The target is a DUF1798 family protein from Bacillales.

Target sequence: MQLIELSKKLLNECDASISRFFKQRELDATPLFFEEVKPHADYFQSILKDWQHQSLKWIEENNPRYMHKSQIQNVVDAMNQFVVQSFYKETSKKRFIQSVQSVHYTLSFFIRYLEEESGADVQ

Starting minibinder sequence: NEEEKYLKLFDAALEKFYKKNGSGGARALLIILRLLDELKKSKDAKELAEKLLERVEYLADQYGDDDPDIFVKILKQALEQFIKRIN

Here is the predicted structure of the unmutated complex.
């Protein structure tokens, strides 16, 4: 199911954002916006838009009890912020980590929900 | 005037950028990034980027900067790098 694969890409980006944040603080340098930040942000934005579209469509078609459109929008809003923020040492550590962890939890729950509803992981 | 069109678009995006209404800052940043992509091919791109940077600095002073928004810092750094790459 393509939506599960997209959701896993977002989950992987949560882990990547945490790693990038700590690496950038270790480097103590200004990132190269047009060589590093923008290419990654543009690439990820295309994935995030596709994920949002398919997630909202899935919710409309399946009317799940425990997943809501507001949670999809919250993931999109948070990831639009913290993926870019993860490149910058000036980002507040506490707020950044909390935002990533919240999205990580939501995506993990969403993936399990999709897997149970589709029966893809019956074994 | 093409210059005036871009400056009006940036002003609108910057106003949303500085308003405190949730995720407005991140959305405005994405709009500004797309406008910068469009400017990359313009022969006036450097002058417009310099004017945008000046306006960002002006707005940052008006709204105070004891604890400036991270996206203000990101935008300033990106504009500075954009201007350098055109030279």
């Amino acid at each position: 199911m393509q939506l599960i694969e997209l959701s896993k890409k977002l989950l992987n980006e949560c882990d990547a954002s945490i790693s990038r944040f700590f690496k950038q603080r270790e480097l103590d340098a200004t990132p190269l916006f047009f060589e590093e930040v923008k290419p990654h942000a543009d690439y990820f934005q295309s994935i995030l838009k596709d994920w949002q579209h398919q997630s909202l469509k899935w919710i409309e078609e399946n009317n799940p009890r425990y997943m809501h459109k507001s949670q999809i929008q919250n993931v999109v809003d948070a990831m639009n912020q913290f993926v870019v923020q993860s490149f910058y040492k000036e980002t507040s550590k506490k707020r950044f980590i909390q935002s990533v962890q919240s999205v990580h939890y939501t995506l993990s729950f969403f993936i399990r929900y999709l897997e149970e509803e589709s029966g893809a992981d019956v074994q | 005037n093409e210059e005036e069109k871009y400056l009006k678009l940036f002003d609108a995006a910057l106003e949303k950028f500085y308003k405190k209404n949730g995720s407005g800052g991140a959305r405005a940043l994405l709009i500004i990034l797309r406008l910068l992509d469009e400017l990359k091919k313009s022969k006036d791109a450097k002058e417009l980027a310099e004017k945008l940077l000046e306006r960002v600095e002006y707005l940052a002073d008006q709204y105070g900067d004891d604890d400036p928004d991270i996206f203000v810092k990101i935008l300033k750094q990106a504009l500075e790098q954009f201007i350098k790459r055109i030279n």

The structures and binding effects described here, however plausible, are computed predictions and not measurements.

## Round 1: I74Y and R85V

I74->Y and R85->V both alter helix 4 of the binder. I74 rests against target F33, V84 and Y88, while R85 touches target F34 and forms a salt bridge with E35. Predicted affinity after these mutations is greatly reduced, and the starting design is retained. The variant has no reliable bound orientation. Tyrosine may be too bulky for the site, and valine cannot form the salt bridge, but the two effects cannot be separated.

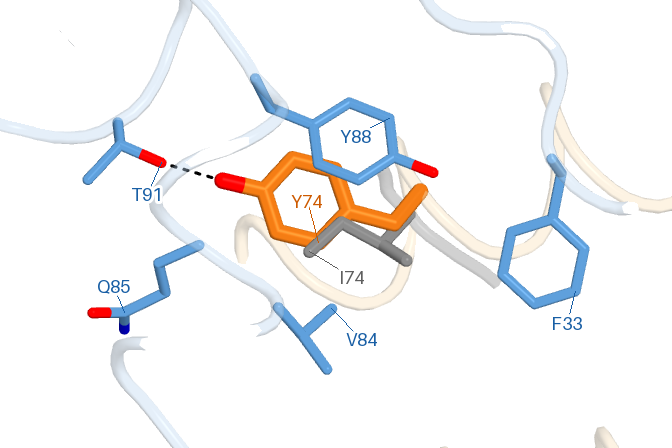
I74->Y beside target F33, V84 and Y88, with the old side chain in gray, the new one in orange and target residues in blue. Each close-up shows one of several predicted models, with close polar atoms joined by dashes; the text follows the consensus of the predictions, so the two can differ.

## Round 2: I70N

I70->N replaces a helix 4 residue that lies against target Q85, E90 and T91. The variant is predicted to bind worse than the starting design and is discarded. The binder shifts, and of those partners N70 keeps only E90. The branched hydrocarbon of isoleucine probably covers the nonpolar parts of these side chains better than a small amide does.

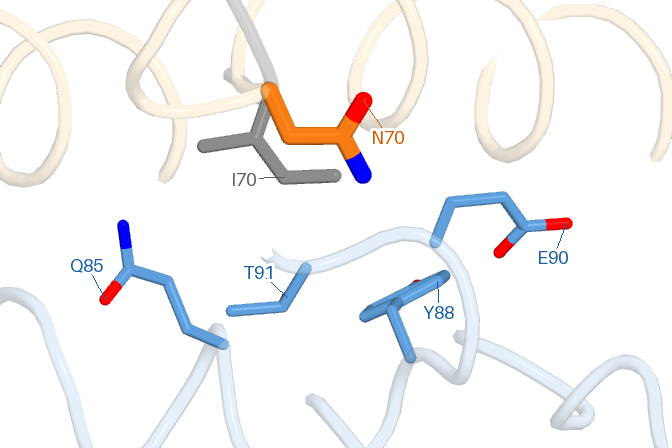
I70->N with target Q85, Y88, E90 and T91.

## Round 3: L29V and F82M

L29->V changes a helix 2 contact with target V84, and F82->M changes a helix 4 contact with target F34. Given both, the variant is expected to roughly equal the starting design in binding, and neither is kept. The shorter V29 only grazes target N80 and V84, while M82 still meets F34. Binder Q77 gains contact with target Y88 and a hydrogen bond to E90, so small gains and losses may cancel.

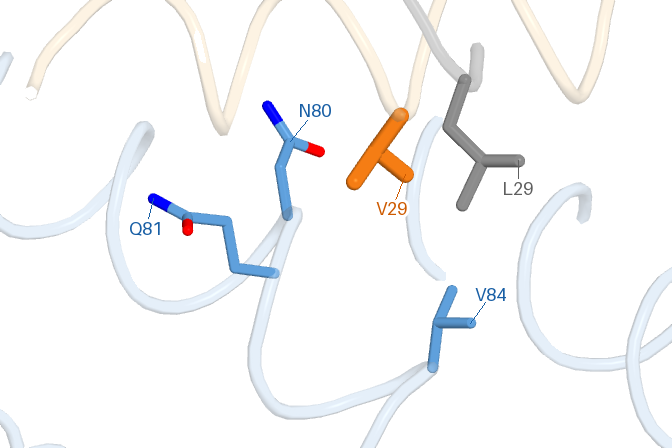
L29->V with target N80, Q81 and V84.

## Round 4: F82I

F82->I replaces the helix 4 ring that touches target F34. Introducing it is predicted to raise binding, and the variant becomes the best design so far. I82 maintains the F34 contact, and binder Q77 again engages target Y88 and E90. Those Q77 contacts also appear in round 3 without a net gain, so they may not be the whole explanation. The compact isoleucine may simply fit the target ring better.

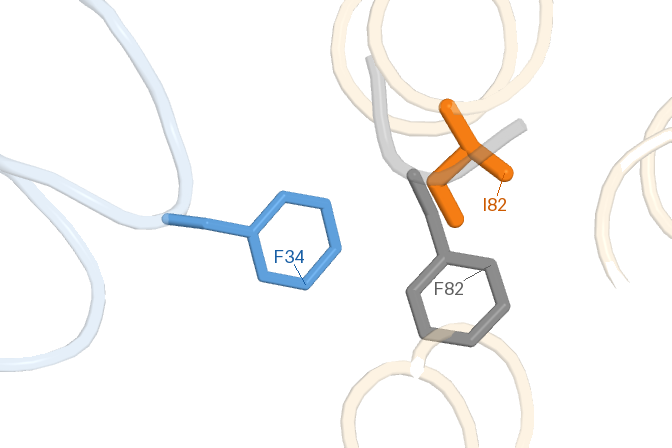
F82->I with target F34.

## Round 5: R34D and P68K

R34->D reverses the charge of a helix 2 residue that brushes target K38. P68->K alters a helix 4 position with no persistent target contact. Predicted affinity after the pair is improved, and both are carried forward.

Binder D34 forms a salt bridge with target K38, although it also lies near the negative D42. K68 has no stable partner on the target, but its neighbor D67 gains a salt bridge with target R95. Better charge matching at K38 and a backbone freed from proline are both plausible causes, and neither is tested alone.

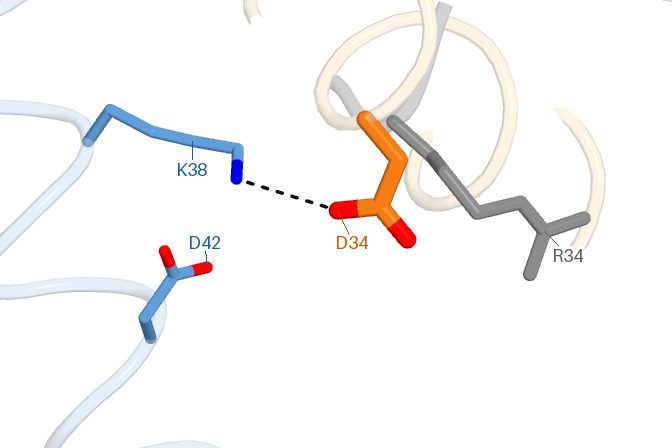
R34->D with target K38 and D42.

## Round 6: F71S and A78T

F71->S and A78->T both fall in helix 4, where F71 covers target Q81 and Q85 and A78 sits against target F33. The variant is predicted to bind far worse than the best design so far and is dropped. S71 has no lasting target contact, while T78 still touches F33. In helix 2, L36 loses target F34 and D37 loses its salt bridge with target K38. Removal of the large ring is a likely cause, although crowding by threonine could also contribute.

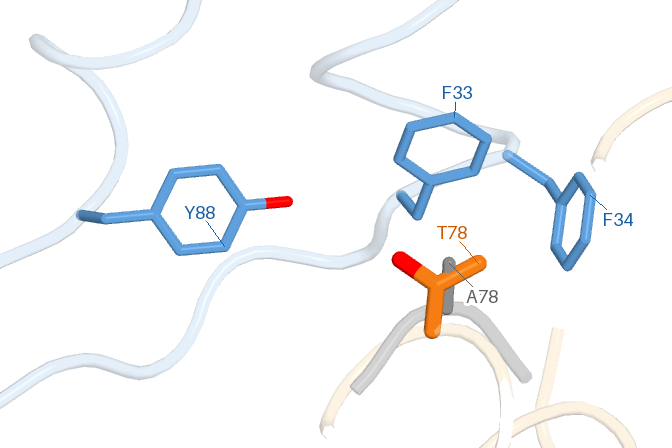
A78->T with target F33, F34 and Y88.

## Round 7: D37E

D37->E lengthens a helix 2 side chain that forms a salt bridge with target K38 and lies near target D42. The variant is expected to roughly match the best design so far in binding, so D37 stays. E37 makes only glancing contact with target F34 and K38, and binder S23 gains a hydrogen bond to target Q73. That bond and reduced repulsion from D42 may offset the lost salt bridge.

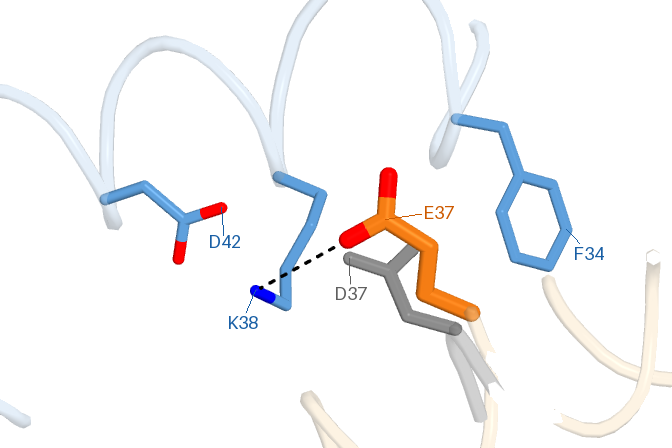
D37->E with target F34, K38 and D42.

## Round 8: L33K and D67N

L33->K puts a charge in helix 2 where leucine contacts target F33 and K38. D67->N neutralizes the helix 4 partner of target R95. Introducing both is predicted to lower binding sharply, and they are rejected. No bound arrangement can be assigned with confidence. A lysine between an aromatic ring and another lysine is probably unfavorable, but losing the charge opposite R95 may also matter.

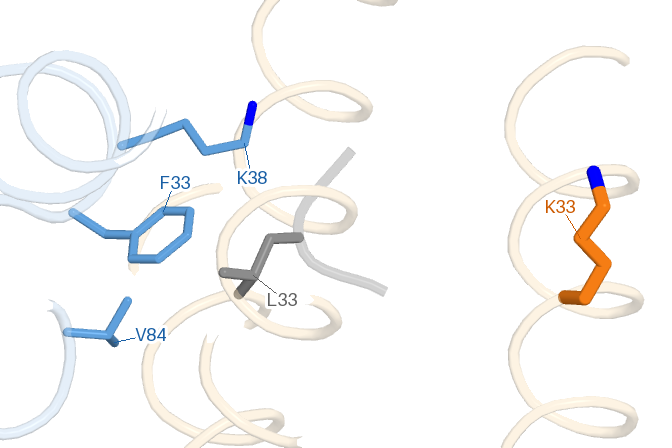
L33->K with target F33, K38 and V84, shown with the variant superimposed on the earlier design's pose.

## Round 9: S23R and I86N

S23->R replaces a helix 2 serine that hydrogen bonds to target D77. I86->N changes a helix 4 residue without a regular target partner. Predicted affinity after these mutations is essentially unchanged, and neither is adopted. R23 lies along target Q73 and D77 without forming a salt bridge, and N86 remains unengaged. The added packing may merely compensate for the lost hydrogen bond.

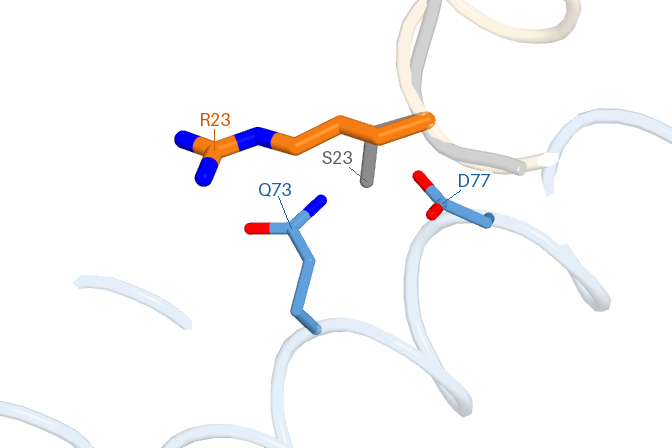
S23->R with target Q73 and D77.

## Round 10: A26H and Q77F

A26->H enlarges a helix 2 residue that touches target D77. In helix 4, Q77->F replaces a glutamine that contacts target Y88 and hydrogen bonds to E90. The variant is predicted to bind about as well as the best design so far and is not kept.

H26 hydrogen bonds to target D77, and F77 spreads over target T30, Y88 and E90. Binder Q81 gives up its hydrogen bond to the backbone of target P31, gaining one to E35 and contact with L32 and F34. The interface appears to trade interactions of similar worth.

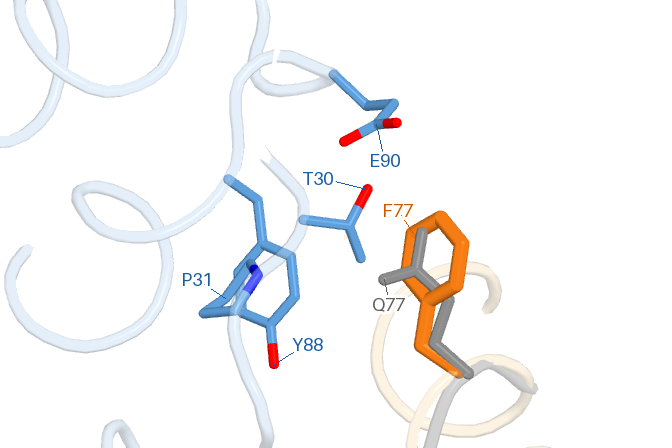
Q77->F with target T30, P31, Y88 and E90.

## Round 11: Q77D and R85K

Q77->D alters the same helix 4 partner of target Y88 and E90. R85->K changes a residue further along that helix, which at this stage has no stable target contact. Given both, the variant is expected to bind on a par with the best design so far, which is retained. Binder D77 touches target T30 instead, and K85 finds no lasting partner. Together with round 10, this suggests that the glutamine's hydrogen bond to E90 is dispensable.

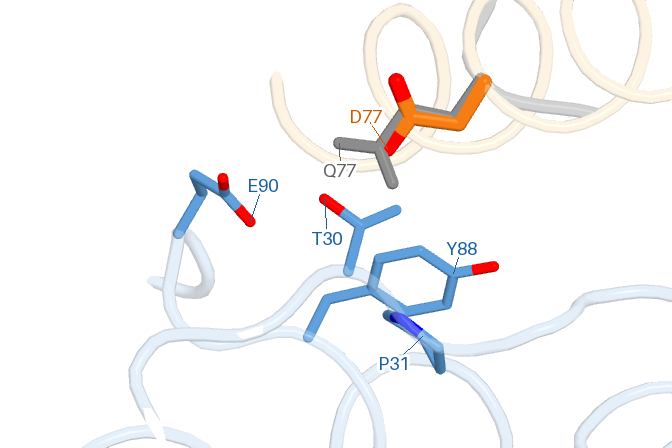
Q77->D with target T30, P31, Y88 and E90.

## Round 12: A26V and K40N

A26->V and K40->N both lie in helix 2. A26 touches target D77, while K40 contacts target F34 and forms a salt bridge with E35. Introducing the pair is predicted to raise binding, and the variant becomes the best design so far.

V26 reaches target Q81 as well as D77, and N40 keeps target F34 without the salt bridge. Binder F71 takes over contact with target V84 from I74. Binder L30 loses target Q45, and D37 loses its salt bridge with target K38. Fuller packing around valine may outweigh these losses, but neither mutation can be credited alone.

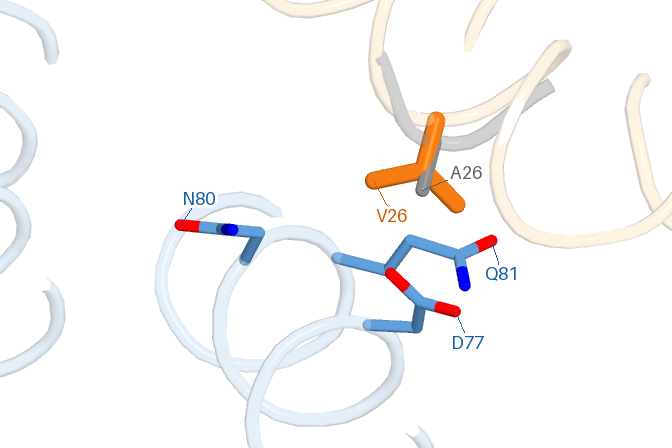
A26->V with target D77, N80 and Q81.

## Round 13: G22Q and L36I

G22->Q adds a side chain at a loop position that skims target D77. L36->I reshapes a helix 2 contact with target F33 and F34. Predicted affinity after both is about the same, and they are set aside. Q22 makes no sustained contact, and I36 retains only F34. Binder I74 exchanges target F33 for V84, and A78 loses target F34. This hydrophobic patch seems to tolerate modest repacking.

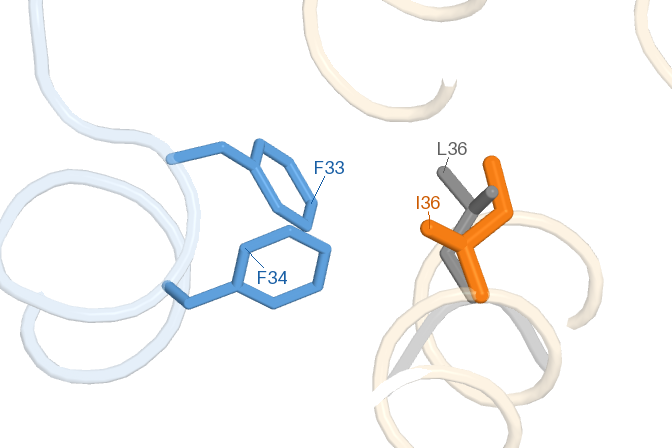
L36->I with target F33 and F34.

## Round 14: K73H

K73->H replaces a helix 4 lysine that leans on target E90. The variant is predicted to bind about as well as the best design so far, and K73 stays. H73 keeps the contact and adds a hydrogen bond to E90, while binder Q77 loses its own bond to E90 and its contact with target Y88. One hydrogen bond apparently substitutes for the other.

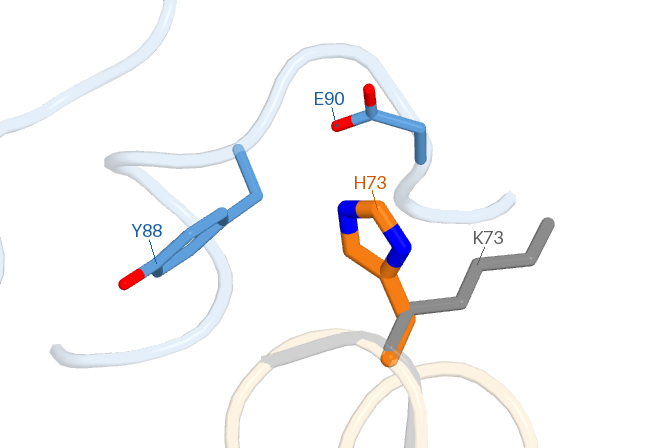
K73->H with target Y88 and E90.

## Round 15: D37E

D37->E recurs in helix 2, where the aspartate now touches target K38 without a salt bridge and remains near target D42. Given this mutation, the variant is expected to roughly equal the best design so far in binding, and it is not adopted. E37 restores the salt bridge with K38 but stays close to D42. As in round 7, the bridge and the nearby like charge go together, which may explain why the bridge makes little net difference.

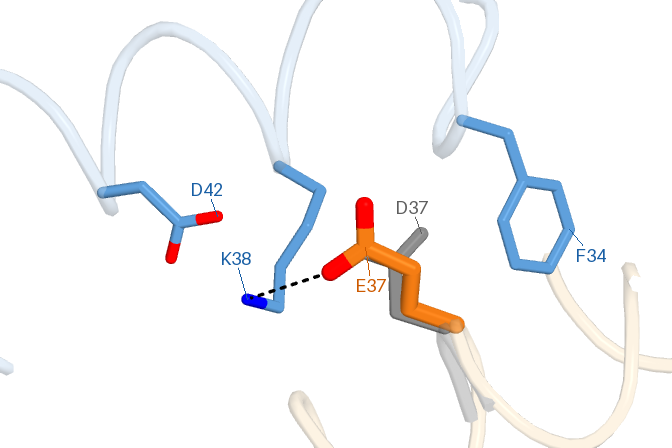
D37->E beside target F34, K38 and D42.

## Round 16: L33F

L33->F enlarges the helix 2 leucine that contacts target F33 and K38. Introducing it is predicted to leave binding intact, and L33 is retained. The new ring keeps both partners and reaches target V84, which binder F71 no longer touches. The site seems to accept a larger nonpolar group, with packing redistributed to no net benefit.

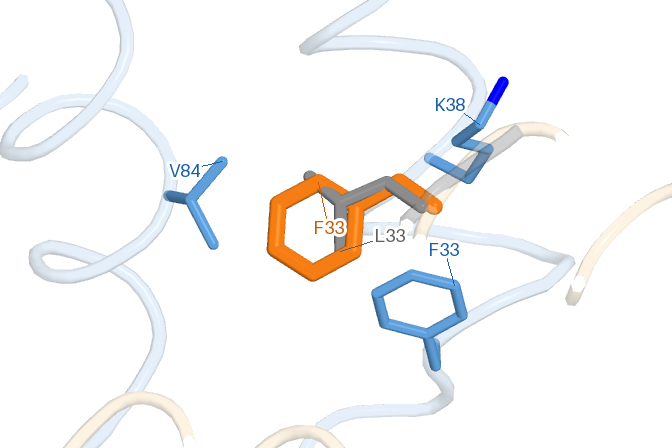
Binder L33->F with target F33, K38 and V84.

## The final design

The best design overall is the round 12 variant, which carries A26->V, R34->D, K40->N, P68->K and F82->I. It is predicted to bind far better than the starting design, and its interface is modelled with confidence.

Final sequence: NEEEKYLKLFDAALEKFYKKNGSGGVRALLIILDLLDELNKSKDAKELAEKLLERVEYLADQYGDDDKDIFVKILKQALEQIIKRIN

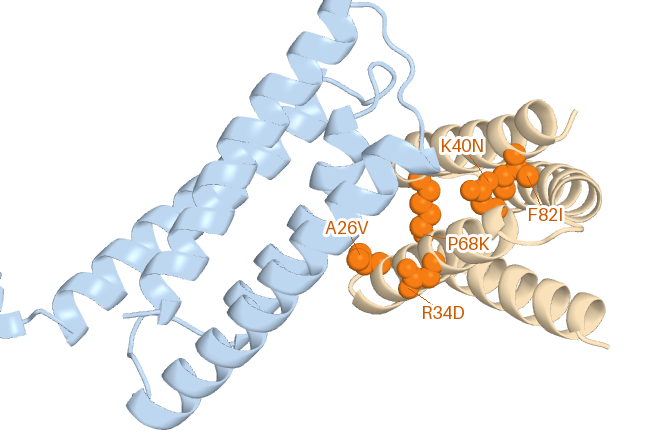
The final complex, with the target in pale blue, the binder in pale orange and side chains that differ from the start as orange spheres.

## What the target wants from a binder

The predictions favor a nonpolar core on helices 2 and 4. Binder L33, L36, I74, A78 and I82 gather around target F33 and F34. Position 33 accepts leucine or phenylalanine, whereas position 82 does better with isoleucine than with phenylalanine. Alongside, they favor a branched hydrophobic side chain at 70, against target Q85, E90 and T91, and probably a large ring at 71, over target Q81, V84 and Q85.

Around this core, the favored design places acidic residues at 34 and 67, opposite target K38 and R95, and combines valine at 26 with asparagine at 40. Binder Q81 hydrogen bonds to the target backbone, though it is never varied. Binder positions 23, 37, 73 and 77 tolerate the substitutions tried, and new polar contacts there need not improve predicted binding.

The predictions argue against asparagine at 70. They argue more strongly against three pairs, whose members are not tested separately: tyrosine at 74 with valine at 85, serine at 71 with threonine at 78, and lysine at 33 with asparagine at 67. Each pair puts a polar or charged group where a nonpolar side chain meets the target, which appears to be the main change to avoid.